A nanobody on the helices of SarZ

The surface this nanobody covers on SarZ, an HTH-type transcriptional regulator from Bacillota, is helical. It brings together two stretches that lie far apart in the sequence, and it mixes hydrophobic side chains with polar and charged ones.

Target sequence: MEKHSIGRYIASIYRYQSILINKQFEQYGIGCGQHTILINIALNPGINQKDLSERVKIDRANTHRAIKKLEALGYIHTDRDEDDKQIIRSCLTEKGEKLMPSIKSGLHDITEIMIKNFEDPEREEITNLLQKIEENVQKYVKSLRDDS

Starting nanobody: QVQLQESGGGTVQPGGSLKLSCSAAPEIDFRLRSVGWFRQAPGQEREFVAGIRGPLGVTYYADSVKGRFTISRDNAMNAVYLQMNSVKAEDTAVYYCAARDYGPDYNDGKGYDYWGQGTQVTVSS

The two are predicted to dock like this:
């Protein structure tokens, strides 16, 4: 069997995971372009678009489009900041809050597909290794930019 | 009245096979729900056997039946099946089909809103 790079595996896994996410959540009108945004708003109530874009690693234009779609679907609402009216903040609506258990279950099921037949030690080990890869790449990418 | 209907129960010899079926009225769409099989032997608490859930149809099994039982779903028939292979005396019980909204507690019978009346499976010579 031909040996493939870590990068090739990561790209392939991301593509297939995106297909599963789209299928899993289509009944809610959302997919891989919106689910990460929704989750990060749930974890960070009142987050502004700039911070949200940085957290999810999605450019501001696509972040804005995802926010508008989630707002149109009724899962979030946006309000102007009281101290700086140019800042727009996002929070879950009651409908969005009620959706989160289904999002959690859906992501859990996708994880179970990916690590089917892994023993418990393997499940923990793969998580730790992936975290190390993420940290290395994030640190390097940050070092390429001029921090202000 | 009866919203889920089980069938396929009966007597089977140890080591044999049996297939249970569960069907529901169209308004209980198994494609989008969590559907599970539970069983209860005399004098025992009801226990989770197997479940299938969500649009992706991910399956879950109790340790006691892994490798022997297989749950499946037929979306066209709005039905769920439990294929029981290599049955043991300990599998003797009333088997219940149950369904709930898609959610995290697939093996907790208390969260299930729809139940069948049960079908008896007896493993004996």
């Amino acid at each position: 069997m031909e040996k493939h790079s870590i990068g090739r595996y990561i790209a392939s896994i991301y593509r297939y995971q995106s297909i599963l996410i789209n299928k899993q959540f289509e009944q809610y009108g959302i997919g891989c372009g919106q689910h990460t945004i929704l989750i990060n708003i749930a974890l960070n109530p009142g987050i502004n678009q700039k911070d949200l874009s940085e957290r999810v690693k999605i450019d501001r234009a696509n972040t804005h489009r995802a926010i508008k779609k989630l707002e149109a679907l009724g899962y979030i609402h946006t309000d102007r900041d009281e101290d700086d009216k140019q800042i727009i903040r996002s929070c879950l609506t009651e409908k969005g809050e009620k959706l989160m258990p289904s999002i959690k279950s859906g992501l859990h099921d996708i994880t179970e597909i990916m690590i089917k037949n892994f023993e418990d030690p393997e499940r923990e080990e793969i998580t730790n290794l992936l975290q190390k890869i993420e940290e290395n790449v994030q640190k390097y990418v940050k070092s390429l930019r001029d921090d202000s | 009245q009866v919203q889920l209907q089980e069938s396929g129960g009966g007597t089977v010899q140890p080591g044999g096979s049996l297939k249970l079926s569960c069907s529901a009225a169209p308004e209980i769409d198994f494609r989008l729900r969590s559907v599970g099989w539970f069983r209860q032997a005399p004098g025992q608490e009801r226990e989770f056997v197997a479940g299938i859930r969500g649009p992706l149809g991910v399956t879950y099994y109790a340790d006691s039946v892994k490798g022997r039982f297989t749950i499946s779903r037929d979306n066209a028939m709005n039905a769920v099946y439990l294929q029981m292979n290599s049955v043991k005396a300990e599998d003797t019980a009333v088997y219940y089909c149950a369904a709930r909204d898609y959610g995290p507690d697939y093996n907790d019978g208390k969260g299930y809103d729809y139940w069948g009346q049960g079908t008896q499976v007896t493993v004996s010579s």

Numbering runs sequentially along each chain, with no antibody scheme applied. On the target, one stretch runs from L20 to Y28 and the other from P101 to I113. The starting nanobody meets them with R53, P55, L56, V58 and Y60 in CDR2, and with Y102 in CDR3.

All structures and binding effects here are computed, and none is measured. Each candidate makes a substitution in the nanobody and is compared with the reference, the best design up to that point.

Candidate 1. Y102P replaces a CDR3 tyrosine that hydrogen bonds to the target's Q24 and D109 and to the backbone of S105 and G106, while resting against Q24, S105 and G106. The substitution is expected to reduce affinity, so the starting design remains the reference. The variant cannot be placed reliably on the target. Proline has neither tyrosine's reach nor its hydroxyl, which probably costs the nanobody a link between the two stretches.

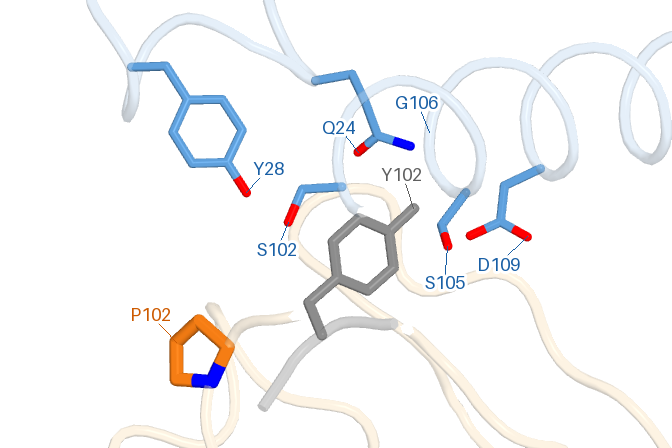
Y102P, laid onto the earlier design's pose near target Q24, S105, G106 and D109, with the old side chain gray, the new one orange and target residues blue. Throughout, dashed lines are the polar contacts of just the one model drawn; only those that persist from model to model count as bonds in the text.

Candidate 2. G109Y puts an aromatic ring at a CDR3 position where glycine has no consistent contact with SarZ. This is expected to enhance affinity, and the candidate becomes the reference. The tyrosine makes no lasting contact either, so the interface does not explain the gain. An effect on the loop's shape is one possibility.

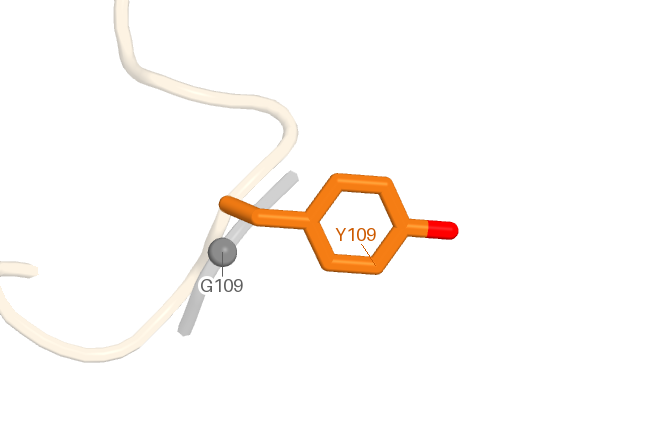
G109Y, with no target residue near enough to draw.

Candidate 3. Y102P is tried in the new reference, where the tyrosine still bonds to target Q24 and D109 and lies against Q24, S105 and G106. Again it is expected to reduce affinity and is dropped. Proline holds only a backbone hydrogen bond to target S102, which tyrosine also made, while the nanobody's R53 settles against S105. Neither seems to make up for the missing ring and hydroxyl.

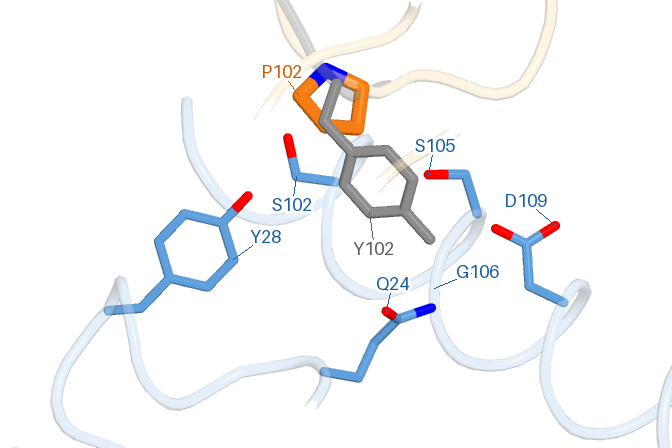
Y102P beside target Q24, S102, S105, G106 and D109.

Candidate 4. L56A shortens the CDR2 leucine that nestles among the target's L20, K23, Q24 and I113. Affinity is expected to fall sharply, and leucine stays. No dependable binding arrangement emerges for the variant. A lone methyl group is probably too small to cover the hydrophobic patch formed by L20, I113 and the carbon chains of K23 and Q24.

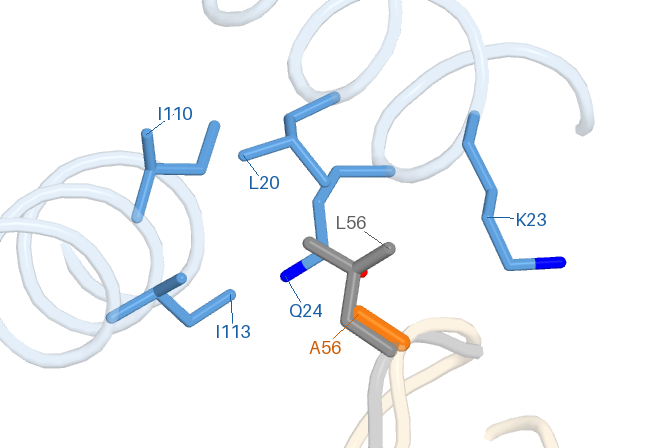
L56A among target L20, K23, Q24, I110 and I113.

Candidate 5. Y60L changes a CDR2 tyrosine that lies along target H108, D109 and E112 and hydrogen bonds to D109. The swap is expected to reduce affinity, leaving the reference as it is. Leucine keeps no stable hold on the target, although the nanobody's P55 now touches Q24. A shorter, purely hydrophobic side chain appears poorly suited to this polar, acidic part of the helix.

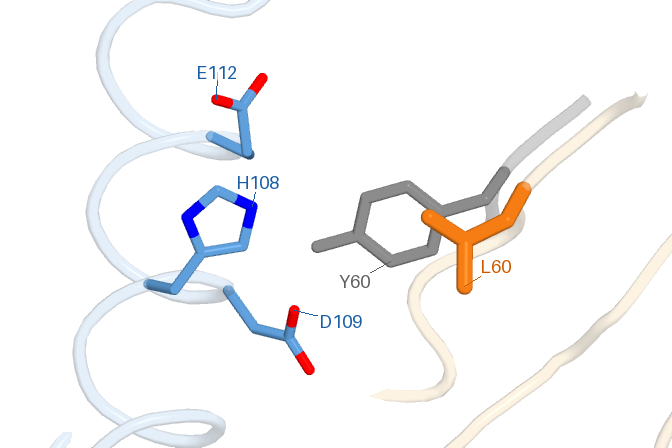
Y60L opposite target H108, D109 and E112.

Candidate 6. R100G removes a long, positively charged CDR3 side chain that has no regular partner on the target. Enhanced affinity is expected, and the substitution joins G109Y in the reference. Glycine does not engage SarZ either, but its neighbors shift. The nanobody's Y102 now leans on target S102, moves its backbone hydrogen bond from S102 to S105, and loses its bond to the G106 backbone. The nanobody's P104 also leaves target P101. The loop may be seating itself more comfortably, though these exchanges show no obvious net gain.

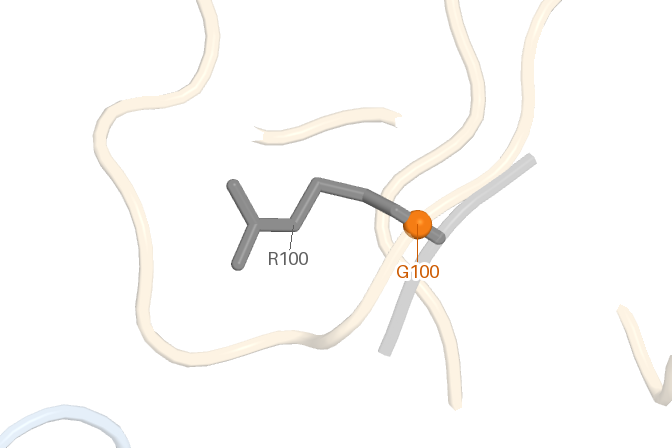
R100G, with no target residue within drawing range.

Candidate 7. Y102P returns in this altered loop, where tyrosine touches target Q24, S102, S105 and G106 and bonds to Q24, S105 and D109. It is expected to reduce affinity greatly and is not kept. Proline has no persistent contact, the nanobody's L56 loses target I113, and its G103 loses a backbone bond to S105. Its Y106 picks up target H108. The disturbance reaches CDR2, suggesting that Y102 helps position the whole nanobody.

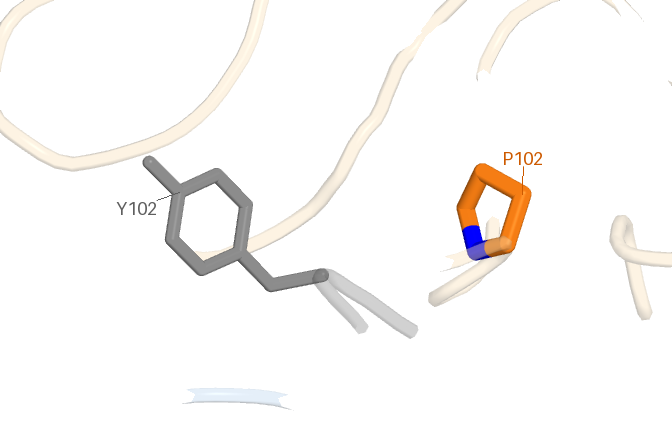
Y102P with the old binder laid onto the new pose, and no target residue close enough to show.

Candidate 8. P104I replaces a CDR3 proline that only grazes target S105. The change is expected to enhance affinity, so the reference now carries G109Y + R100G + P104I. Isoleucine brushes S105 just as lightly, and the nanobody's G103 gives up its backbone bond to that serine. The contacts do not account for the improvement. Removing proline's ring may let the backbone relax.

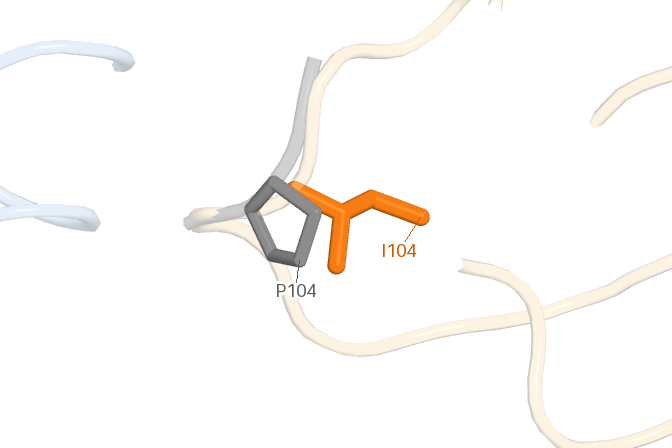
P104I, with no target residue near enough to appear.

Candidate 9. G103P stiffens CDR3 at a glycine that skims target P101, S102 and S105. A large reduction in affinity is expected, and the reference stands. Proline only brushes S105. Over in CDR2, R53 loses its hydrogen bond to target S105 and its packing against S105 and D109. The loop may need glycine's small size or backbone freedom to sit properly beside R53.

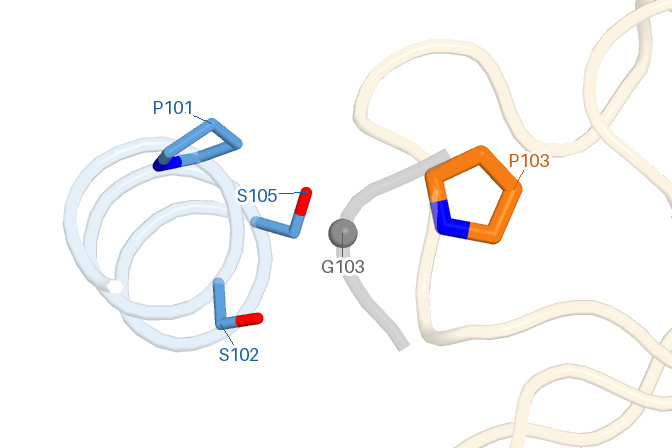
G103P next to target P101, S102 and S105.

Candidate 10. G103F gives the same glycine, with its faint contacts to target P101, S102 and S105, a bulky ring. This too is expected to reduce affinity strongly and is set aside. Phenylalanine rests on P101 and makes a backbone bond to S105, and the nanobody's Y102 regains its bond to the G106 backbone. However, R53 lets go of target S105, and Y102 no longer packs against Q24. The new contacts seem to come at the expense of more valuable ones.

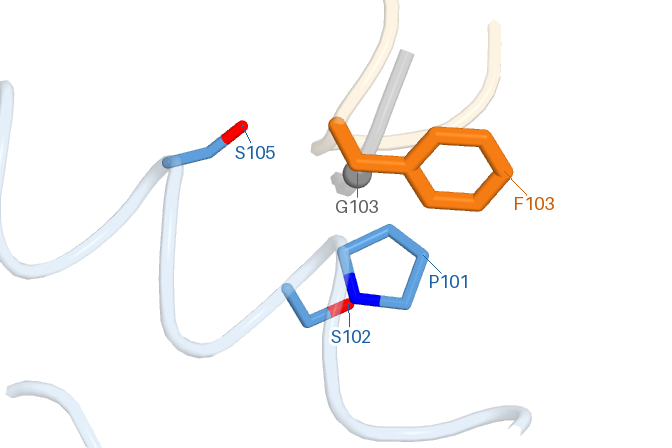
G103F alongside target P101, S102 and S105.

Candidate 11. L56W enlarges the leucine seated among target L20, K23, Q24 and I113. Affinity is expected to drop steeply, so leucine is retained. Tryptophan still touches L20, K23 and I113, and it trades packing on Q24 for a hydrogen bond. That alone hardly explains so large a loss. Since alanine also fares badly, the patch probably favors a side chain of leucine's size and shape.

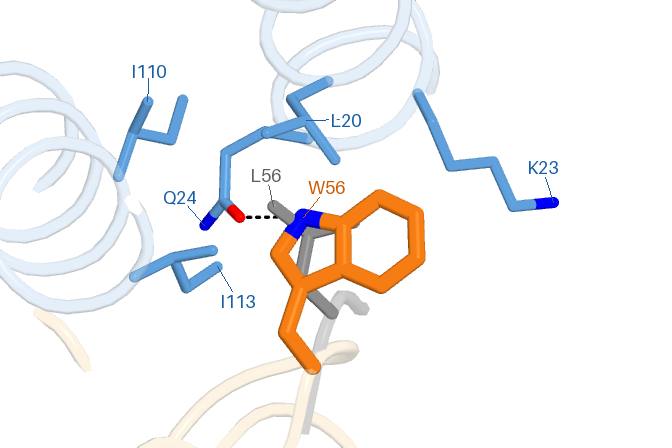
L56W surrounded by target L20, K23, Q24, I110 and I113.

Candidate 12. P55V alters the CDR2 proline that rests on target Q24. Affinity is expected to stay about the same, and the reference is unchanged. Valine leans on K23 instead, while the nanobody's Y102 adds a bond to the target's G106 backbone. One small nonpolar contact apparently serves about as well as another here.

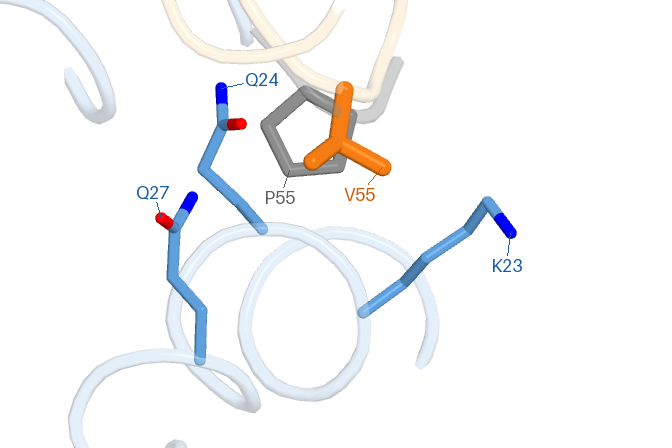
P55V near target K23, Q24 and Q27.

Candidate 13. Y60H puts a smaller ring in place of the tyrosine, which now hydrogen bonds to target H108 and D109 and lies against both and E112. It is expected to reduce affinity substantially and is not adopted. Histidine keeps only the bond to D109. In CDR3, the backbone bond to target S105 passes from Y102 to G103, and Y102 bonds to the G106 backbone. Taken with the leucine result, this suggests that the site needs tyrosine's length and broad face as well as a polar group.

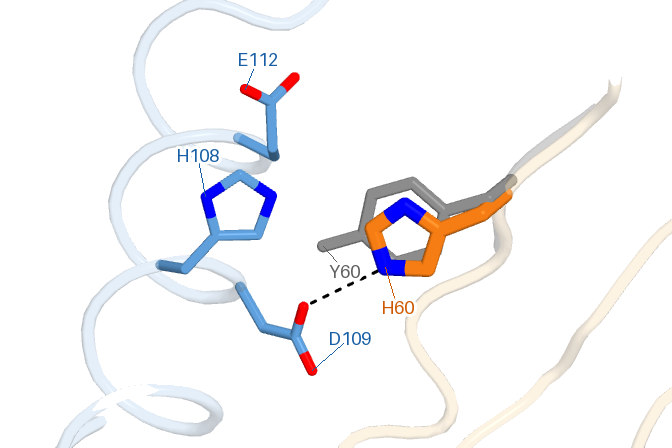
Y60H facing target H108, D109 and E112.

Candidate 14. L32K introduces a positive charge at a CDR1 leucine that touches target Q27. Essentially no change in affinity is expected, so the reference keeps leucine. Lysine lies against Q27 too. Its carbon chain can probably supply the same contact while its charge stays in solvent.

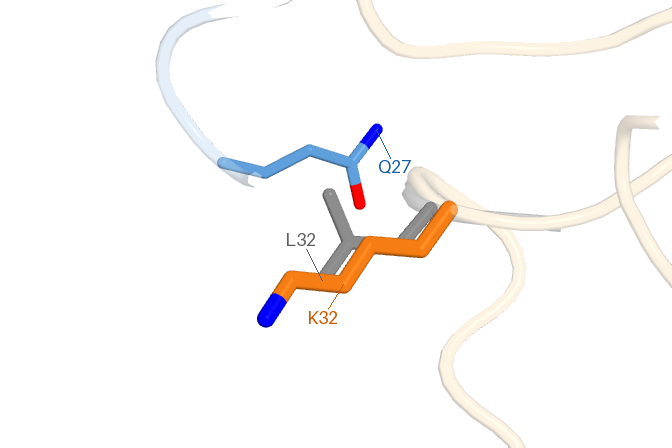
L32K beside target Q27.

Candidate 15. G103D places a short acidic side chain at the glycine that lightly touches target P101, S102 and S105. The substitution is expected to reduce affinity considerably, and glycine remains. Aspartate packs against P101 and S102, but the nanobody's R53 loses S105 and its Y102 stops packing on Q24. Rigid, aromatic and acidic replacements all separate R53 from S105, which points to a need for glycine itself.

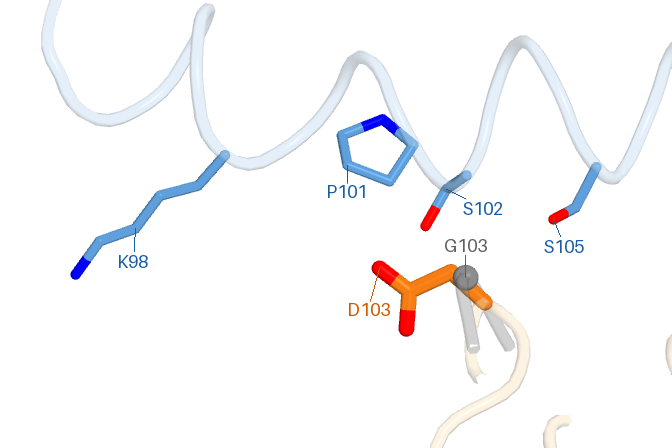
G103D near target K98, P101, S102 and S105.

Candidate 16. V58Y enlarges a CDR2 valine that sits against target D109 and I113. Much reduced affinity is expected, and the candidate is not carried forward. Tyrosine keeps both contacts and reaches E112, yet the nanobody's R53 loses its hold on S105 and its packing against D109. The larger ring may nudge CDR2 out of its close fit along the helix.

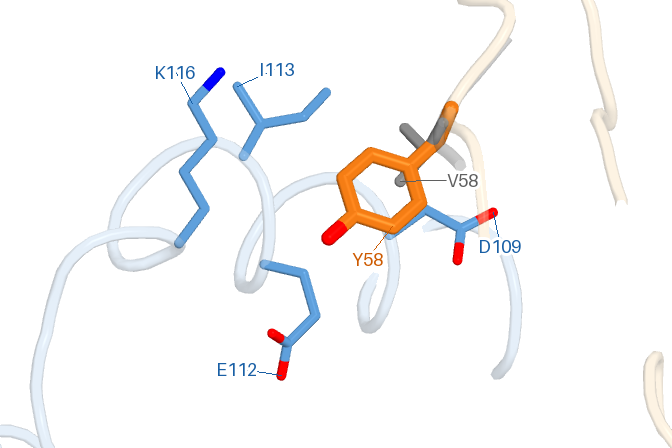
V58Y with target D109, E112, I113 and K116.

The best design overall is candidate 8, which carries G109Y + R100G + P104I. It is expected to have much higher affinity than the starting nanobody, and its interface is modelled with confidence.

Final nanobody: QVQLQESGGGTVQPGGSLKLSCSAAPEIDFRLRSVGWFRQAPGQEREFVAGIRGPLGVTYYADSVKGRFTISRDNAMNAVYLQMNSVKAEDTAVYYCAAGDYGIDYNDYKGYDYWGQGTQVTVSS

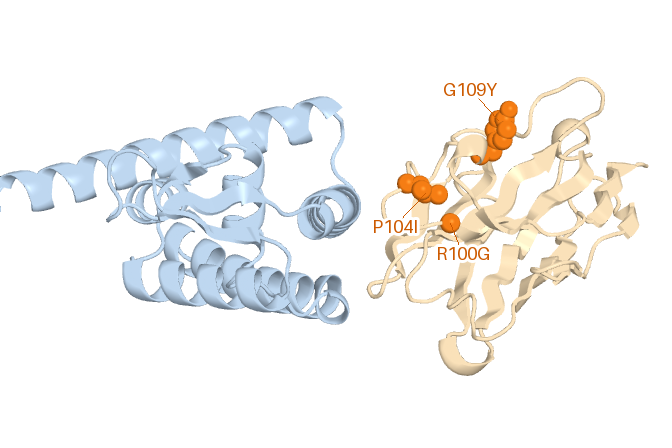
The final complex, with SarZ pale blue, the nanobody pale orange and the side chains that differ from the start as orange spheres.

For this SarZ surface, the predictions favor a medium-sized aliphatic side chain at nanobody position 56, where leucine covers target L20, K23, Q24 and I113, and a compact valine at 58 against D109 and I113. They favor tyrosines at 60 and 102, which combine broad packing with hydrogen bonds and converge on target D109. The nanobody's R53 adds a salt bridge to that aspartate and a bond to S105. It is never substituted, but several large predicted losses coincide with its contacts loosening.

The predictions argue against shrinking or enlarging L56, adding bulk at 58, shortening either tyrosine or replacing G103, even when new contacts appear. Nanobody positions 32 and 55 tolerate the alternatives tried. The predicted gains come from glycine at 100, isoleucine at 104 and tyrosine at 109, all CDR3 positions with little or no target contact, so the favored approach is to preserve the central contacts and tune the loop around them.